User: The target is an acetyltransferase from the Rhizobium/Agrobacterium group.

Target sequence: MTNDISLAVLDEVPSDTQTLISGWLTAHNDVMFGKTGGHKSLFIPIEHHDGEILGGLIGRTARGWLDIDIMFIPEALRGQGLAGKLLALAENEACKRGCKGAHIQTANPVATKAYQKYGYEVFGTIEHFIDNFALTMMVKRW

Starting minibinder: MEVPEGYKLLIFIFRLKSGKAPVAVADPVPKEELTPEKFREIVKSNRERVEKKYGEVEDWEVVR

Here is the predicted structure of the unmutated complex.
Amino acid sequence: MTNDISLAVLDEVPSDTQTLISGWLTAHNDVMFGKTGGHKSLFIPIEHHDGEILGGLIGRTARGWLDIDIMFIPEALRGQGLAGKLLALAENEACKRGCKGAHIQTANPVATKAYQKYGYEVFGTIEHFIDNFALTMMVKRW
Amino acid sequence: MEVPEGYKLLIFIFRLKSGKAPVAVADPVPKEELTPEKFREIVKSNRERVEKKYGEVEDWEVVR
């Protein structure tokens, strides 16, 4: 008889199952690459003076890299160099954590130009990711 | 948010002694009320709120 492996495509992953499988991958990676203690969040909030959250930079560090997930700056705060300041602060914190670089991706060509201005270089693209817009993948090493 | 006419938008960066990531604060202030004394009050108020929520502030700056 052949093995009894059953395969299916499911719409949802139970959280306990996700935790279990993620733990196996972490254990494998710890053996191969050394233990790191996992991902560490990096968050620079932008607040109104009354404490309301207006936006910010959200990312995480692991294994020597900063992954920048989100940077949202409300329109009223744009054009004042805040994006460059947030990037510099995140990169500085990542450096203190022992990171050697950062990466980010975007389909927005305005964002791509902004990141290039701050020293990020495109290392890959997915053409026609959204209509005629490419997804650009960018890196900065320090 | 919107910055009303006649207001100056102050943007602060507060750095934490804990070494955690800093906090940016946007504070629109009427231009006619912005004296050196008022500026010091604004910094103190924002610093105190940030410290209560995030921990002791090491230093700060204005992004401008």
């Amino acid at each position: 008889m052949t093995n009894d492996i059953s395969l299916a495509v499911l719409d949802e992953v139970p959280s306990d199952t996700q935790t279990l499988i993620s733990g196996w991958l972490t254990a494998h990676n710890d053996v191969m690459f050394g233990k790191t203690g996992g991902h560490k969040s990096l968050f620079i909030p932008i607040e109104h003076h009354d404490g309301e959250i207006l936006g910010g930079l959200i990312g995480r560090t692991a294994r020597g890299w900063l992954d920048i997930d989100i940077m949202f700056i409300p329109e009223a705060l744009r054009g004042q160099g805040l994006a460059g300041k947030l990037l510099a602060l995140a990169e500085n914190e990542a450096c203190k954590r022992g990171c050697k670089g950062a990466h980010i991706q975007t389909a927005n060509p305005v964002a791509t130009k902004a990141y290039q201005k701050y020293g990020y270089e495109v290392f890959g693209t997915i053409e026609h990711f959204i209509d005629n817009f490419a997804l650009t993948m960018m890196v900065k090493r320090w | 948010m919107e910055v009303p006419e006649g207001y100056k938008l102050l943007i602060f960066i507060f750095r934490l002694k804990s070494g955690k990531a800093p906090v940016a604060v946007a504070d629109p202030v009427p231009k006619e009320e912005l004296t050196p004394e008022k500026f010091r009050e604004i910094v103190k108020s924002n610093r105190e709120r940030v410290e209560k929520k995030y921990g002791e502030v090491e230093d700060w700056e204005v992004v401008r």

All structures and outcomes here are computed predictions, with no binding measurements behind them.

The first design makes the binder replacements V25Y and D27F in strand 2, where both old residues rest against target H49. Is it correct to say that it outperforms the starting binder?

Reply: No, it is predicted to bind far worse. It has no reliable placement on the target, so its contacts cannot be read. Two aromatic rings may crowd the area around target H49, though either could be responsible. The starting binder remains the parent, the best design so far, on which new replacements are made.

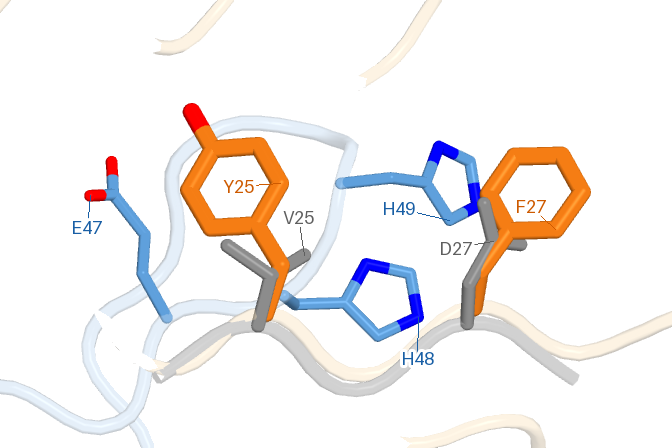
V25Y and D27F near target E47, H48 and H49, with old side chains gray, new ones orange and target residues blue. Only one of the repeated predictions is pictured each time, with dashes for its possible hydrogen bonds; only those that persist from model to model count as bonds in the text.

User: Assume M1F and D27H are introduced. The binder's N-terminal M1 touches target H48 and L54, and D27 touches target H49. Is binding predicted to drop?

Reply: No, it is predicted to rise, and this design becomes the parent. F1 keeps the methionine's contacts and adds target A76 and L77, while H27 stays against target H49. The phenyl ring probably fills this largely nonpolar patch better, although the two replacements are not separated.

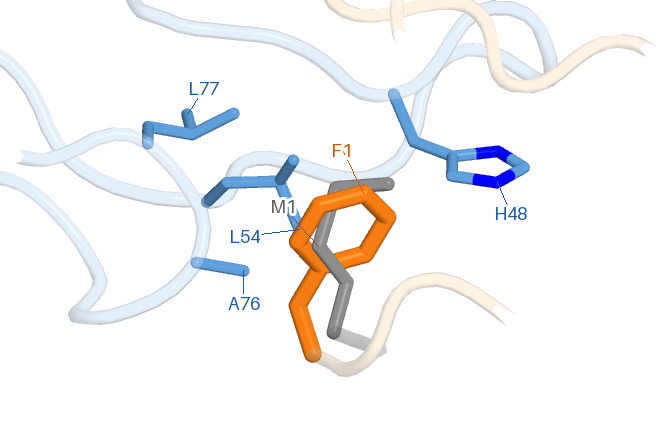
M1F among target H48, L54, A76 and L77.

User: In binder strand 2, A21 only grazes target F43 and I44, and H27 lies against target H49. Would A21M with H27K be worth keeping?

Reply: No, predicted binding declines, so the parent stays. M21 settles against target F43, K27 hydrogen-bonds to target H49, and binder K53 gains a hydrogen bond to the backbone of target G51. These added contacts do not explain the decline.

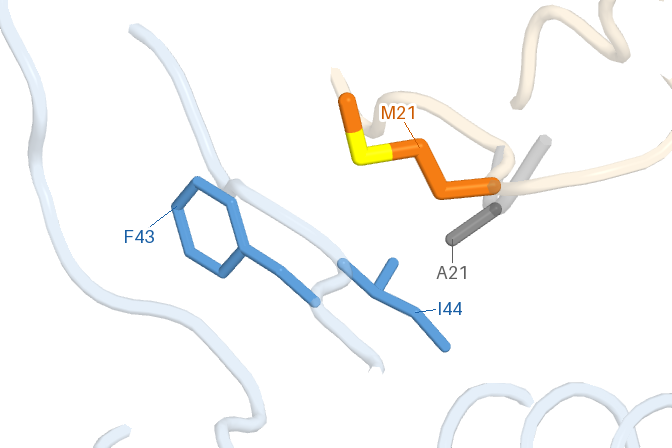
A21M beside target F43 and I44.

User: Binder loop residue V3 brushes target A76. R49, in the binder's helix, forms a salt bridge with target E47, hydrogen-bonds to the backbone of target H48 and H49, and touches target G51. Does V3F with R49Y outperform the parent?

Reply: No, its predicted binding is much poorer, and no dependable complex emerges. Tyrosine cannot reproduce arginine's charge or its spread of hydrogen bonds, a likely cause, though the bulk of F3 may contribute.

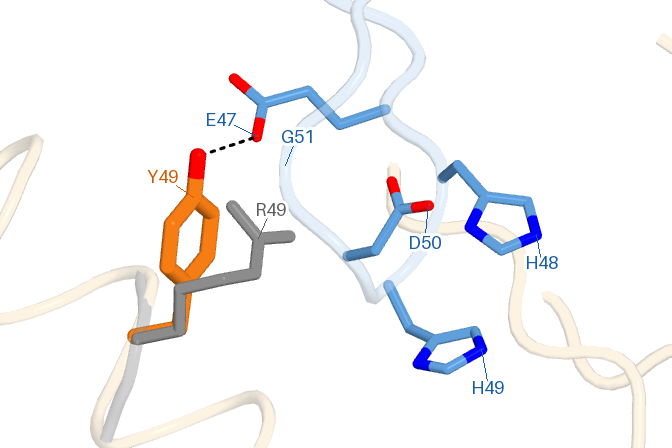
R49Y with target E47, H48, H49, D50 and G51.

User: Suppose the binder takes L9A and R64E. L9, in strand 1, leans on target L77, and the terminal R64 just reaches target Q80. Is binding expected to fall?

Reply: No, it is expected to improve, and both replacements carry forward. A9 only skims target L77 and Q80, and E64 remains marginal. Elsewhere, binder F1 gains target P74 and binder V3 closes on target A76, while binder V63 leaves target K85. The smaller A9 may let the N-terminal loop settle closer, but the charge reversal could also matter.

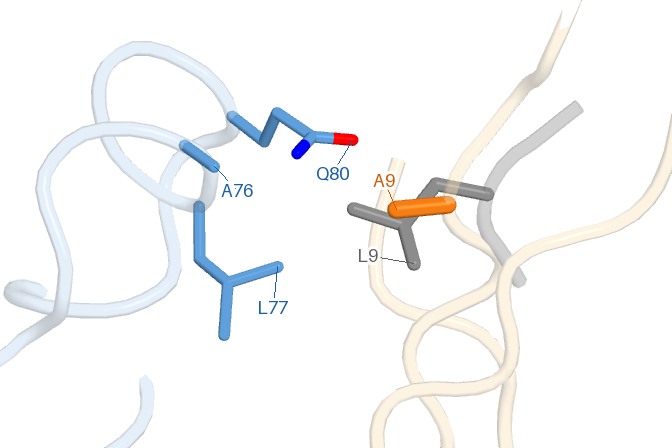
L9A near target A76, L77 and Q80.

User: Binder V3 now rests on target A76. A26, in strand 2, makes backbone hydrogen bonds with target E47 and H49 and touches target L77. Are V3S and A26L worth adopting?

Reply: No, modelled binding falls sharply, with no trustworthy bound arrangement. Leucine may be too large where the binder and target strands pair, forcing their backbones apart. Serine could also weaken the loop's nonpolar contact.

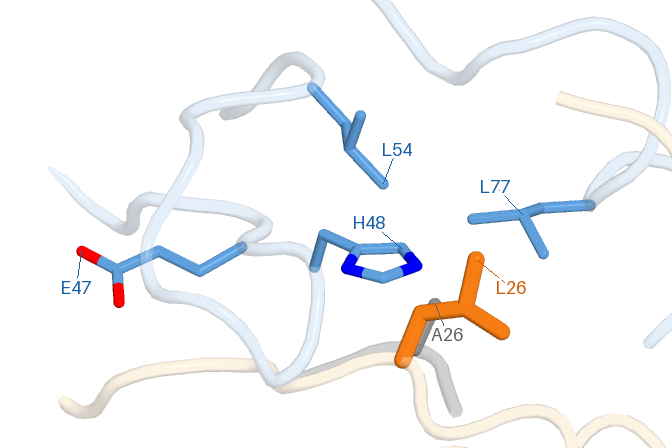
A26L amid target E47, H48, L54 and L77.

User: Binder P22, in strand 2, sits against target I44 and L89, and V63, near the C-terminus, against target L82. Is it correct that P22L with V63H beats the parent?

Reply: No, it is predicted to underperform. L22 shifts to target P45, while H63 touches target G81 and L82 and hydrogen-bonds to the backbone of target Q80. Binder V23 now pairs with target P45 and E47, and binder F1, V3 and I11 each lose contact with a target neighbor. This suggests that the strand slips into a less favorable alignment.

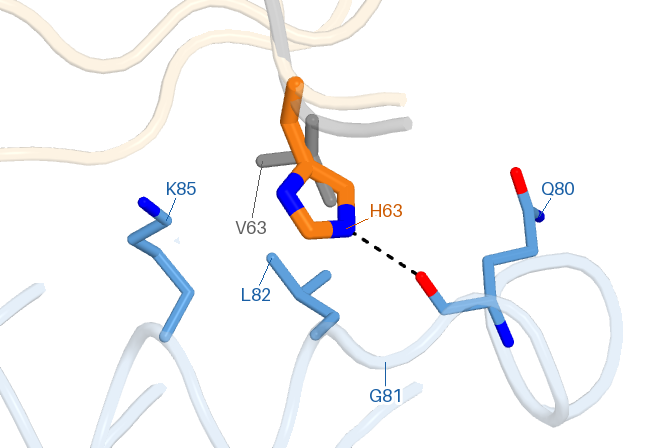
V63H beside target Q80, G81, L82 and K85.

User: Assume P22E and A24S are made. P22 contacts target I44 and L89, while A24 pairs its backbone with target P45 and E47 and touches target I46. Does predicted binding drop?

Reply: Yes, it is predicted to drop steeply. S24 retains the alanine's contacts, and E22 keeps target L89 but loses I44. Both bring polar groups to a hydrophobic surface, where shedding water probably costs more than it returns.

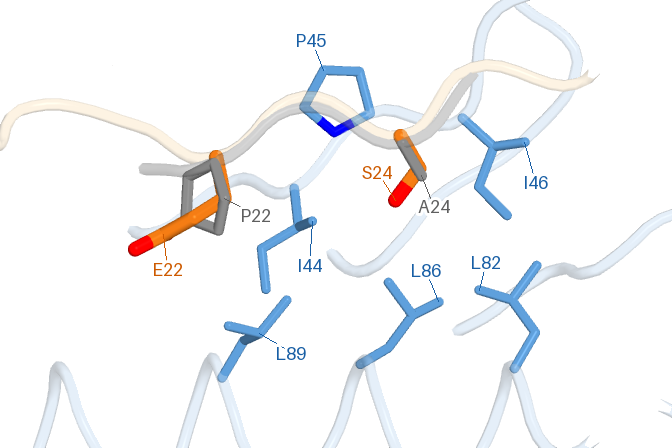
A24S and P22E with target I44, P45, I46, L82, L86 and L89.

User: Binder loop residue G19 lightly meets target E93, and P22 lies on target I44 and L89. Would G19R with P22R be worth keeping?

Reply: No, computed binding declines. R19 finds no lasting partner despite the nearby glutamate, and R22 holds only target L89. A long, charged side chain seems a poor match for the nonpolar spot that proline occupies, though its effect is not isolated.

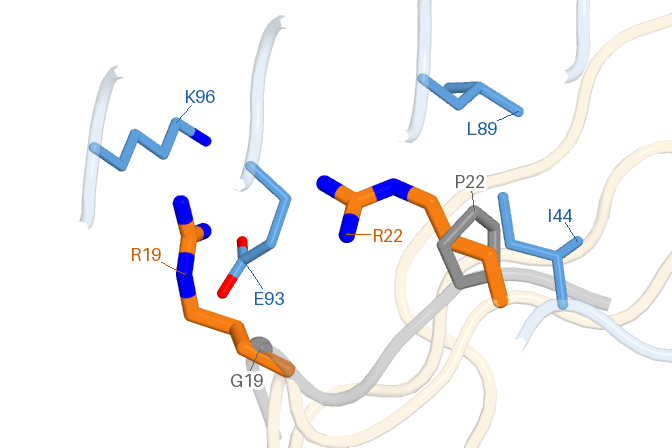
P22R and G19R near target I44, L89, E93 and K96.

User: Binder I13, in strand 1, contacts target K85 and L89, and P28, in strand 2, grazes target H48 and H49. Does I13T with P28A improve on the parent?

Reply: No, it is predicted to do far worse. T13 keeps target K85 but loses L89, and A28 makes no stable contact. The shorter, more polar threonine probably covers the target helix less well, and removing the proline may loosen the binder's strand.

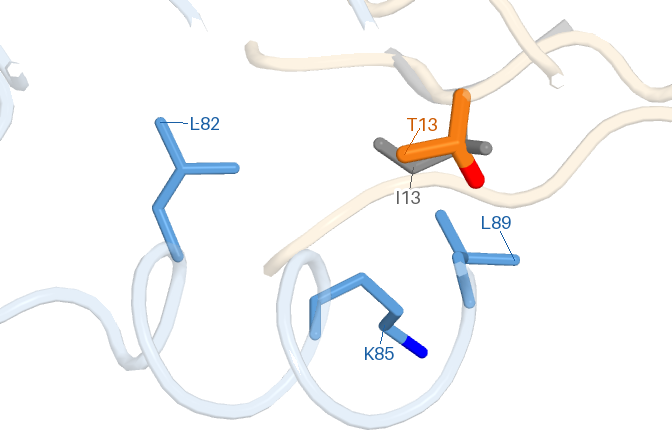
I13T beside target L82, K85 and L89.

User: Suppose E5K, Y54W, E58K and V62E come together. Y54, in the binder's helix, touches and hydrogen-bonds to target E47. Loop residue E5 and strand 3 residues E58 and V62 have no persistent target contact. Is binding predicted to weaken?

Reply: No, it is predicted to strengthen, making this the parent. W54 keeps both interactions with target E47 and adds target P45, and binder K53 hydrogen-bonds to the backbone of target G51. The indole plausibly helps by covering more surface while still donating a hydrogen bond. The other replacements stay off the interface but could act through charge or folding.

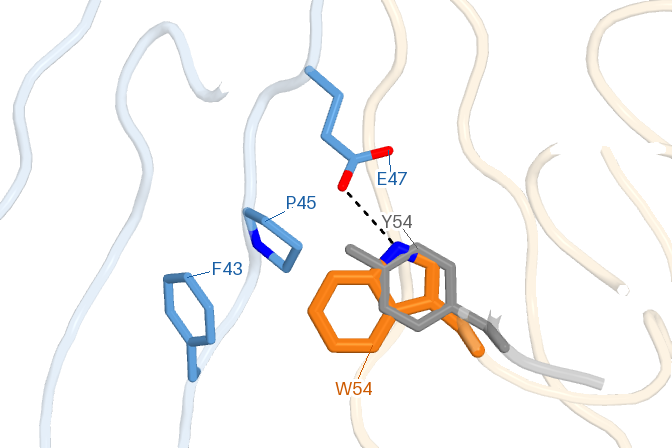
Y54W with target F43, P45 and E47.

User: Would F1M, R15K, H27D and W54Y together be worth adopting? F1 touches target H48, L54, P74, A76 and L77, and R15, in strand 1, lies near the like-charged target K85. H27 meets target H49, and W54 covers target P45 and E47.

Reply: No, expected binding declines. M1 keeps only target L54 and L77, and Y54 loses target P45. D27 still touches target H49, and K15 just brushes target L89. Reduced aromatic packing may outweigh any relief from charge repulsion.

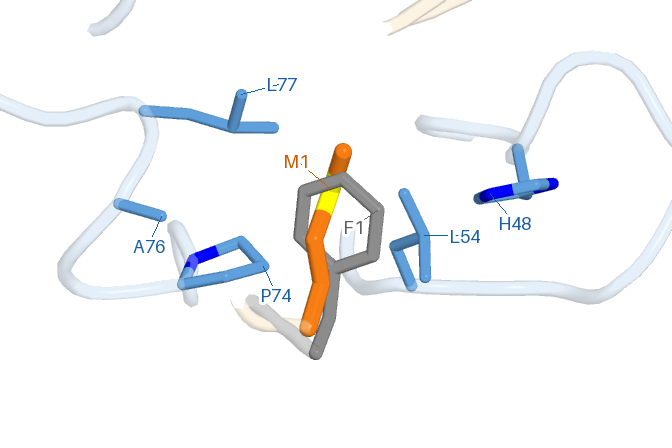
F1M among target H48, L54, P74, A76 and L77.

User: Binder A24 pairs with target P45 and E47 and rests on target I46. Binder R49 forms a salt bridge with target E47 and holds the following target loop. Is it correct that A24T with R49D outperforms the parent?

Reply: No, it underperforms badly in the prediction, which cannot place it with confidence. Aspartate would put negative charge near target E47 and D50, and branched threonine may crowd the paired strands. Either could be enough.

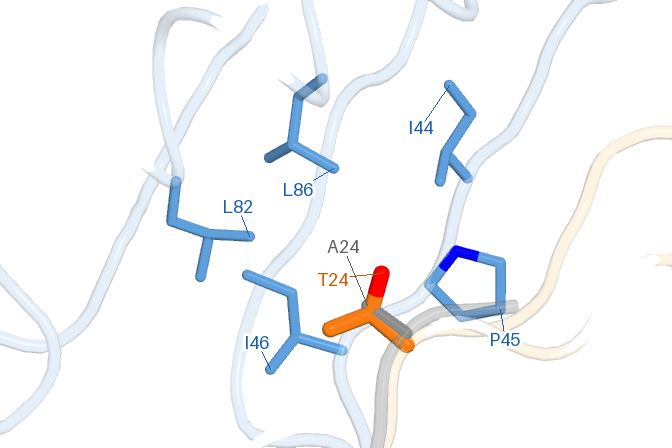
A24T near target I44, P45, I46, L82 and L86.

User: Assume E2K and P22A are introduced. E2, in the binder's N-terminal loop, scarcely reaches target A76, and P22 touches target I44 and L89. Is binding predicted to drop?

Reply: Yes, the predicted drop is large. K2 remains peripheral, and A22 only grazes target P45. Binder A21 takes up target L89 and binder V23 pairs with target E47, again suggesting a slipped strand. Which replacement drives that is unclear.

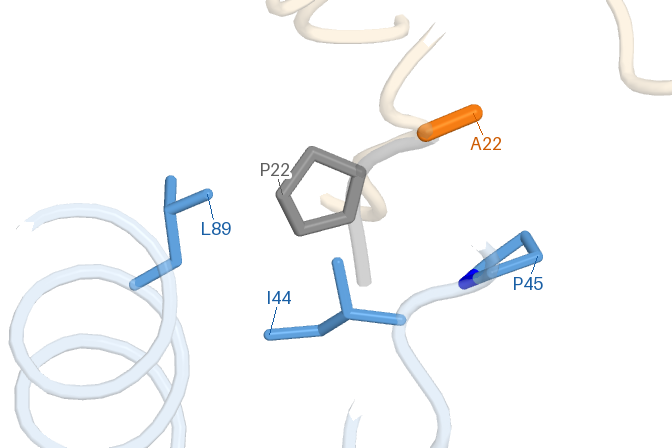
P22A beside target I44, P45 and L89.

User: Binder F1 spans target H48, L54, P74, A76 and L77, and V25 leans on target H49. Is F1M with V25T worth keeping?

Reply: No, modelled binding weakens. M1 loses target P74 and A76, and T25 leaves target H49 and only skims target E47. Poorer packing at either site could account for it.

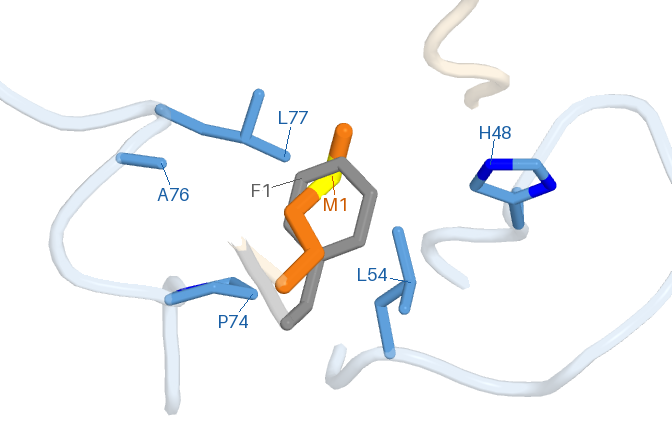
F1M with target H48, L54, P74, A76 and L77.

User: Binder A9 makes faint contact with target L77 and Q80, as does P28 with target H48 and H49. Does A9G with P28H beat the parent?

Reply: No, its predicted binding is far weaker. G9 still grazes target Q80 and H28 grazes target H49, so the contacts explain little. Adding a glycine and removing a proline both free the backbone, which may destabilize the binder's sheet.

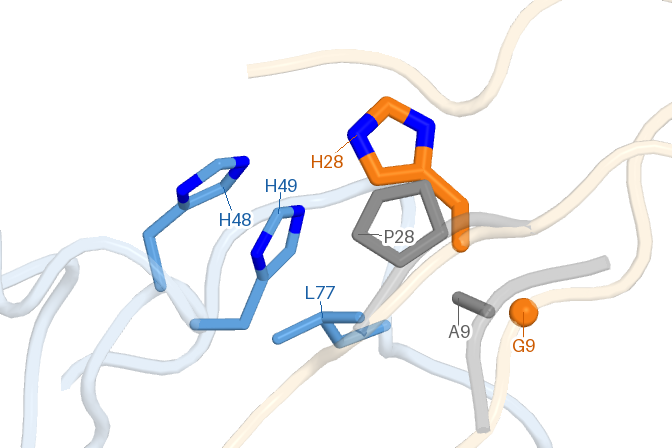
P28H and A9G near target H48, H49 and L77.

User: Suppose L16I is combined with P22A. L16, in binder strand 1, has no regular target contact, and P22 rests on target I44 and L89. Is binding expected to fall?

Reply: No, it is expected to rise, and this design becomes the parent. I16 stays off the target, and A22 touches target L89. Binder I13 and the like-charged R15 both lose their proximity to target K85. These changes do not clearly explain the gain. P22A fares very differently alongside E2K, so its effect may depend on its partner, with I16 perhaps steadying the sheet.

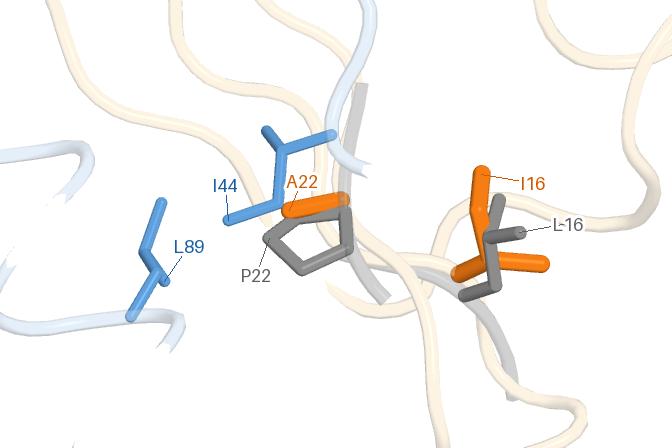
P22A and L16I with target I44 and L89.

User: Would F1M, A26V, H27D and W54Y be worth adopting? F1 fills the patch between target H48 and L77, and A26 pairs with target E47 and H49 and touches target L77. H27 meets target H49, and W54 covers target P45 and E47.

Reply: No, computed binding declines greatly, and the binder shifts. M1 lies on target A76 and L77, with a backbone hydrogen bond to the former. V26 loses its strand pairing, D27 hydrogen-bonds to target H48, and Y54 keeps the tryptophan's partners. Binder I11 and A22 lose target L82 and L89, respectively. Valine, like leucine, may be too bulky at position 26, though neither is tried alone.

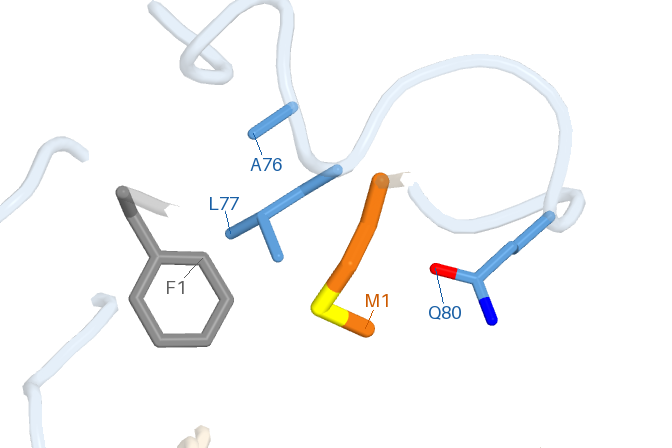
F1M near target A76, L77 and Q80, with the old binder overlaid on the new pose.

User: Binder F1 contacts target H48, L54, P74, A76 and L77, and N46, in the binder's helix, brushes target H49. Is it correct that F1V with N46K outperforms the parent?

Reply: No, it is predicted to bind far less well, so the parent stands. V1 reaches only target H48 and L54. K46 touches target H49 and hydrogen-bonds to its backbone, while binder V25 and R49 stop packing against that histidine. Valine is probably too short to span the patch, and lysine may displace useful neighbors.

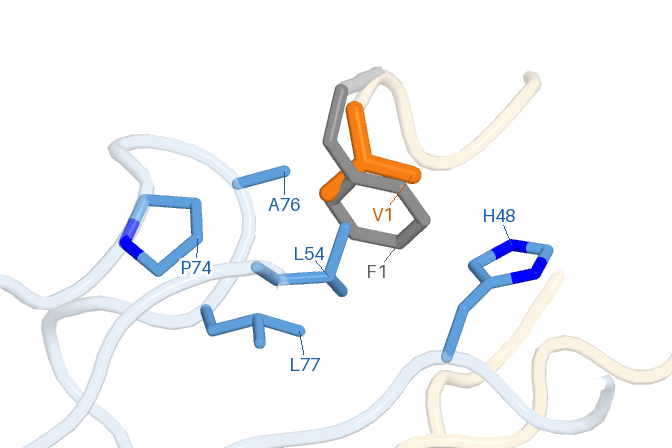
F1V among target H48, L54, P74, A76 and L77.

User: Which design is best overall, and what does this target want from a binder?

Reply: The best is the design that adds L16I and P22A to M1F, D27H, L9A, R64E, E5K, Y54W, E58K and V62E. It is predicted to bind far better than the start, with a confidently modelled interface.

Final sequence: FEVPKGYKALIFIFRIKSGKAAVAVAHPVPKEELTPEKFREIVKSNRERVEKKWGEVKDWEEVE

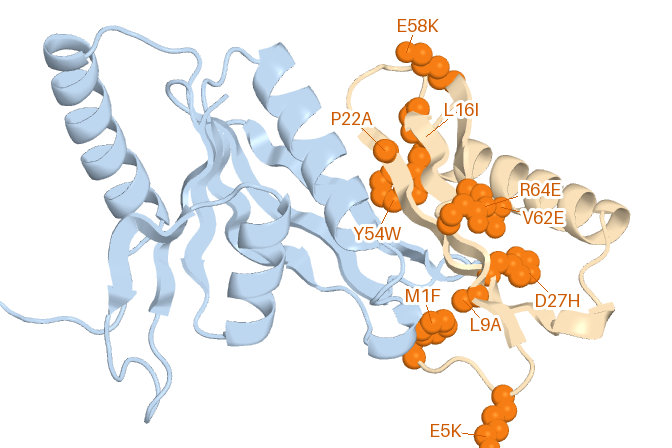
The final complex, with the target pale blue, the binder pale orange and side chains that differ from the start as orange spheres.

The predictions favor a binder strand paired with target P45, E47 and H49 through the backbones of binder A24 and A26, with small alanine preferred at both. Beside it, they favor nonpolar cover: an aromatic F1 reaching from target H48 to L77, I11 on target L82, I13 and a compact alanine or proline at 22 on target L89, and V25 on target H49 alongside binder H27. From the binder's helix, they favor positive R49 and K53 around target E47, with the broad ring of W54 over target P45 and hydrogen-bonded to E47. Binder E61 supplies a negative partner for target K85.

They disfavor designs with larger side chains at binder positions 24 and 26, polar or charged ones at 13 and 22, a smaller one at 1, or the loss of R49 or P28. Because every design combines replacements, these preferences are inferences. Overall, the predictions favor keeping the strands aligned and the hydrophobic surface covered over adding hydrogen bonds at the rim.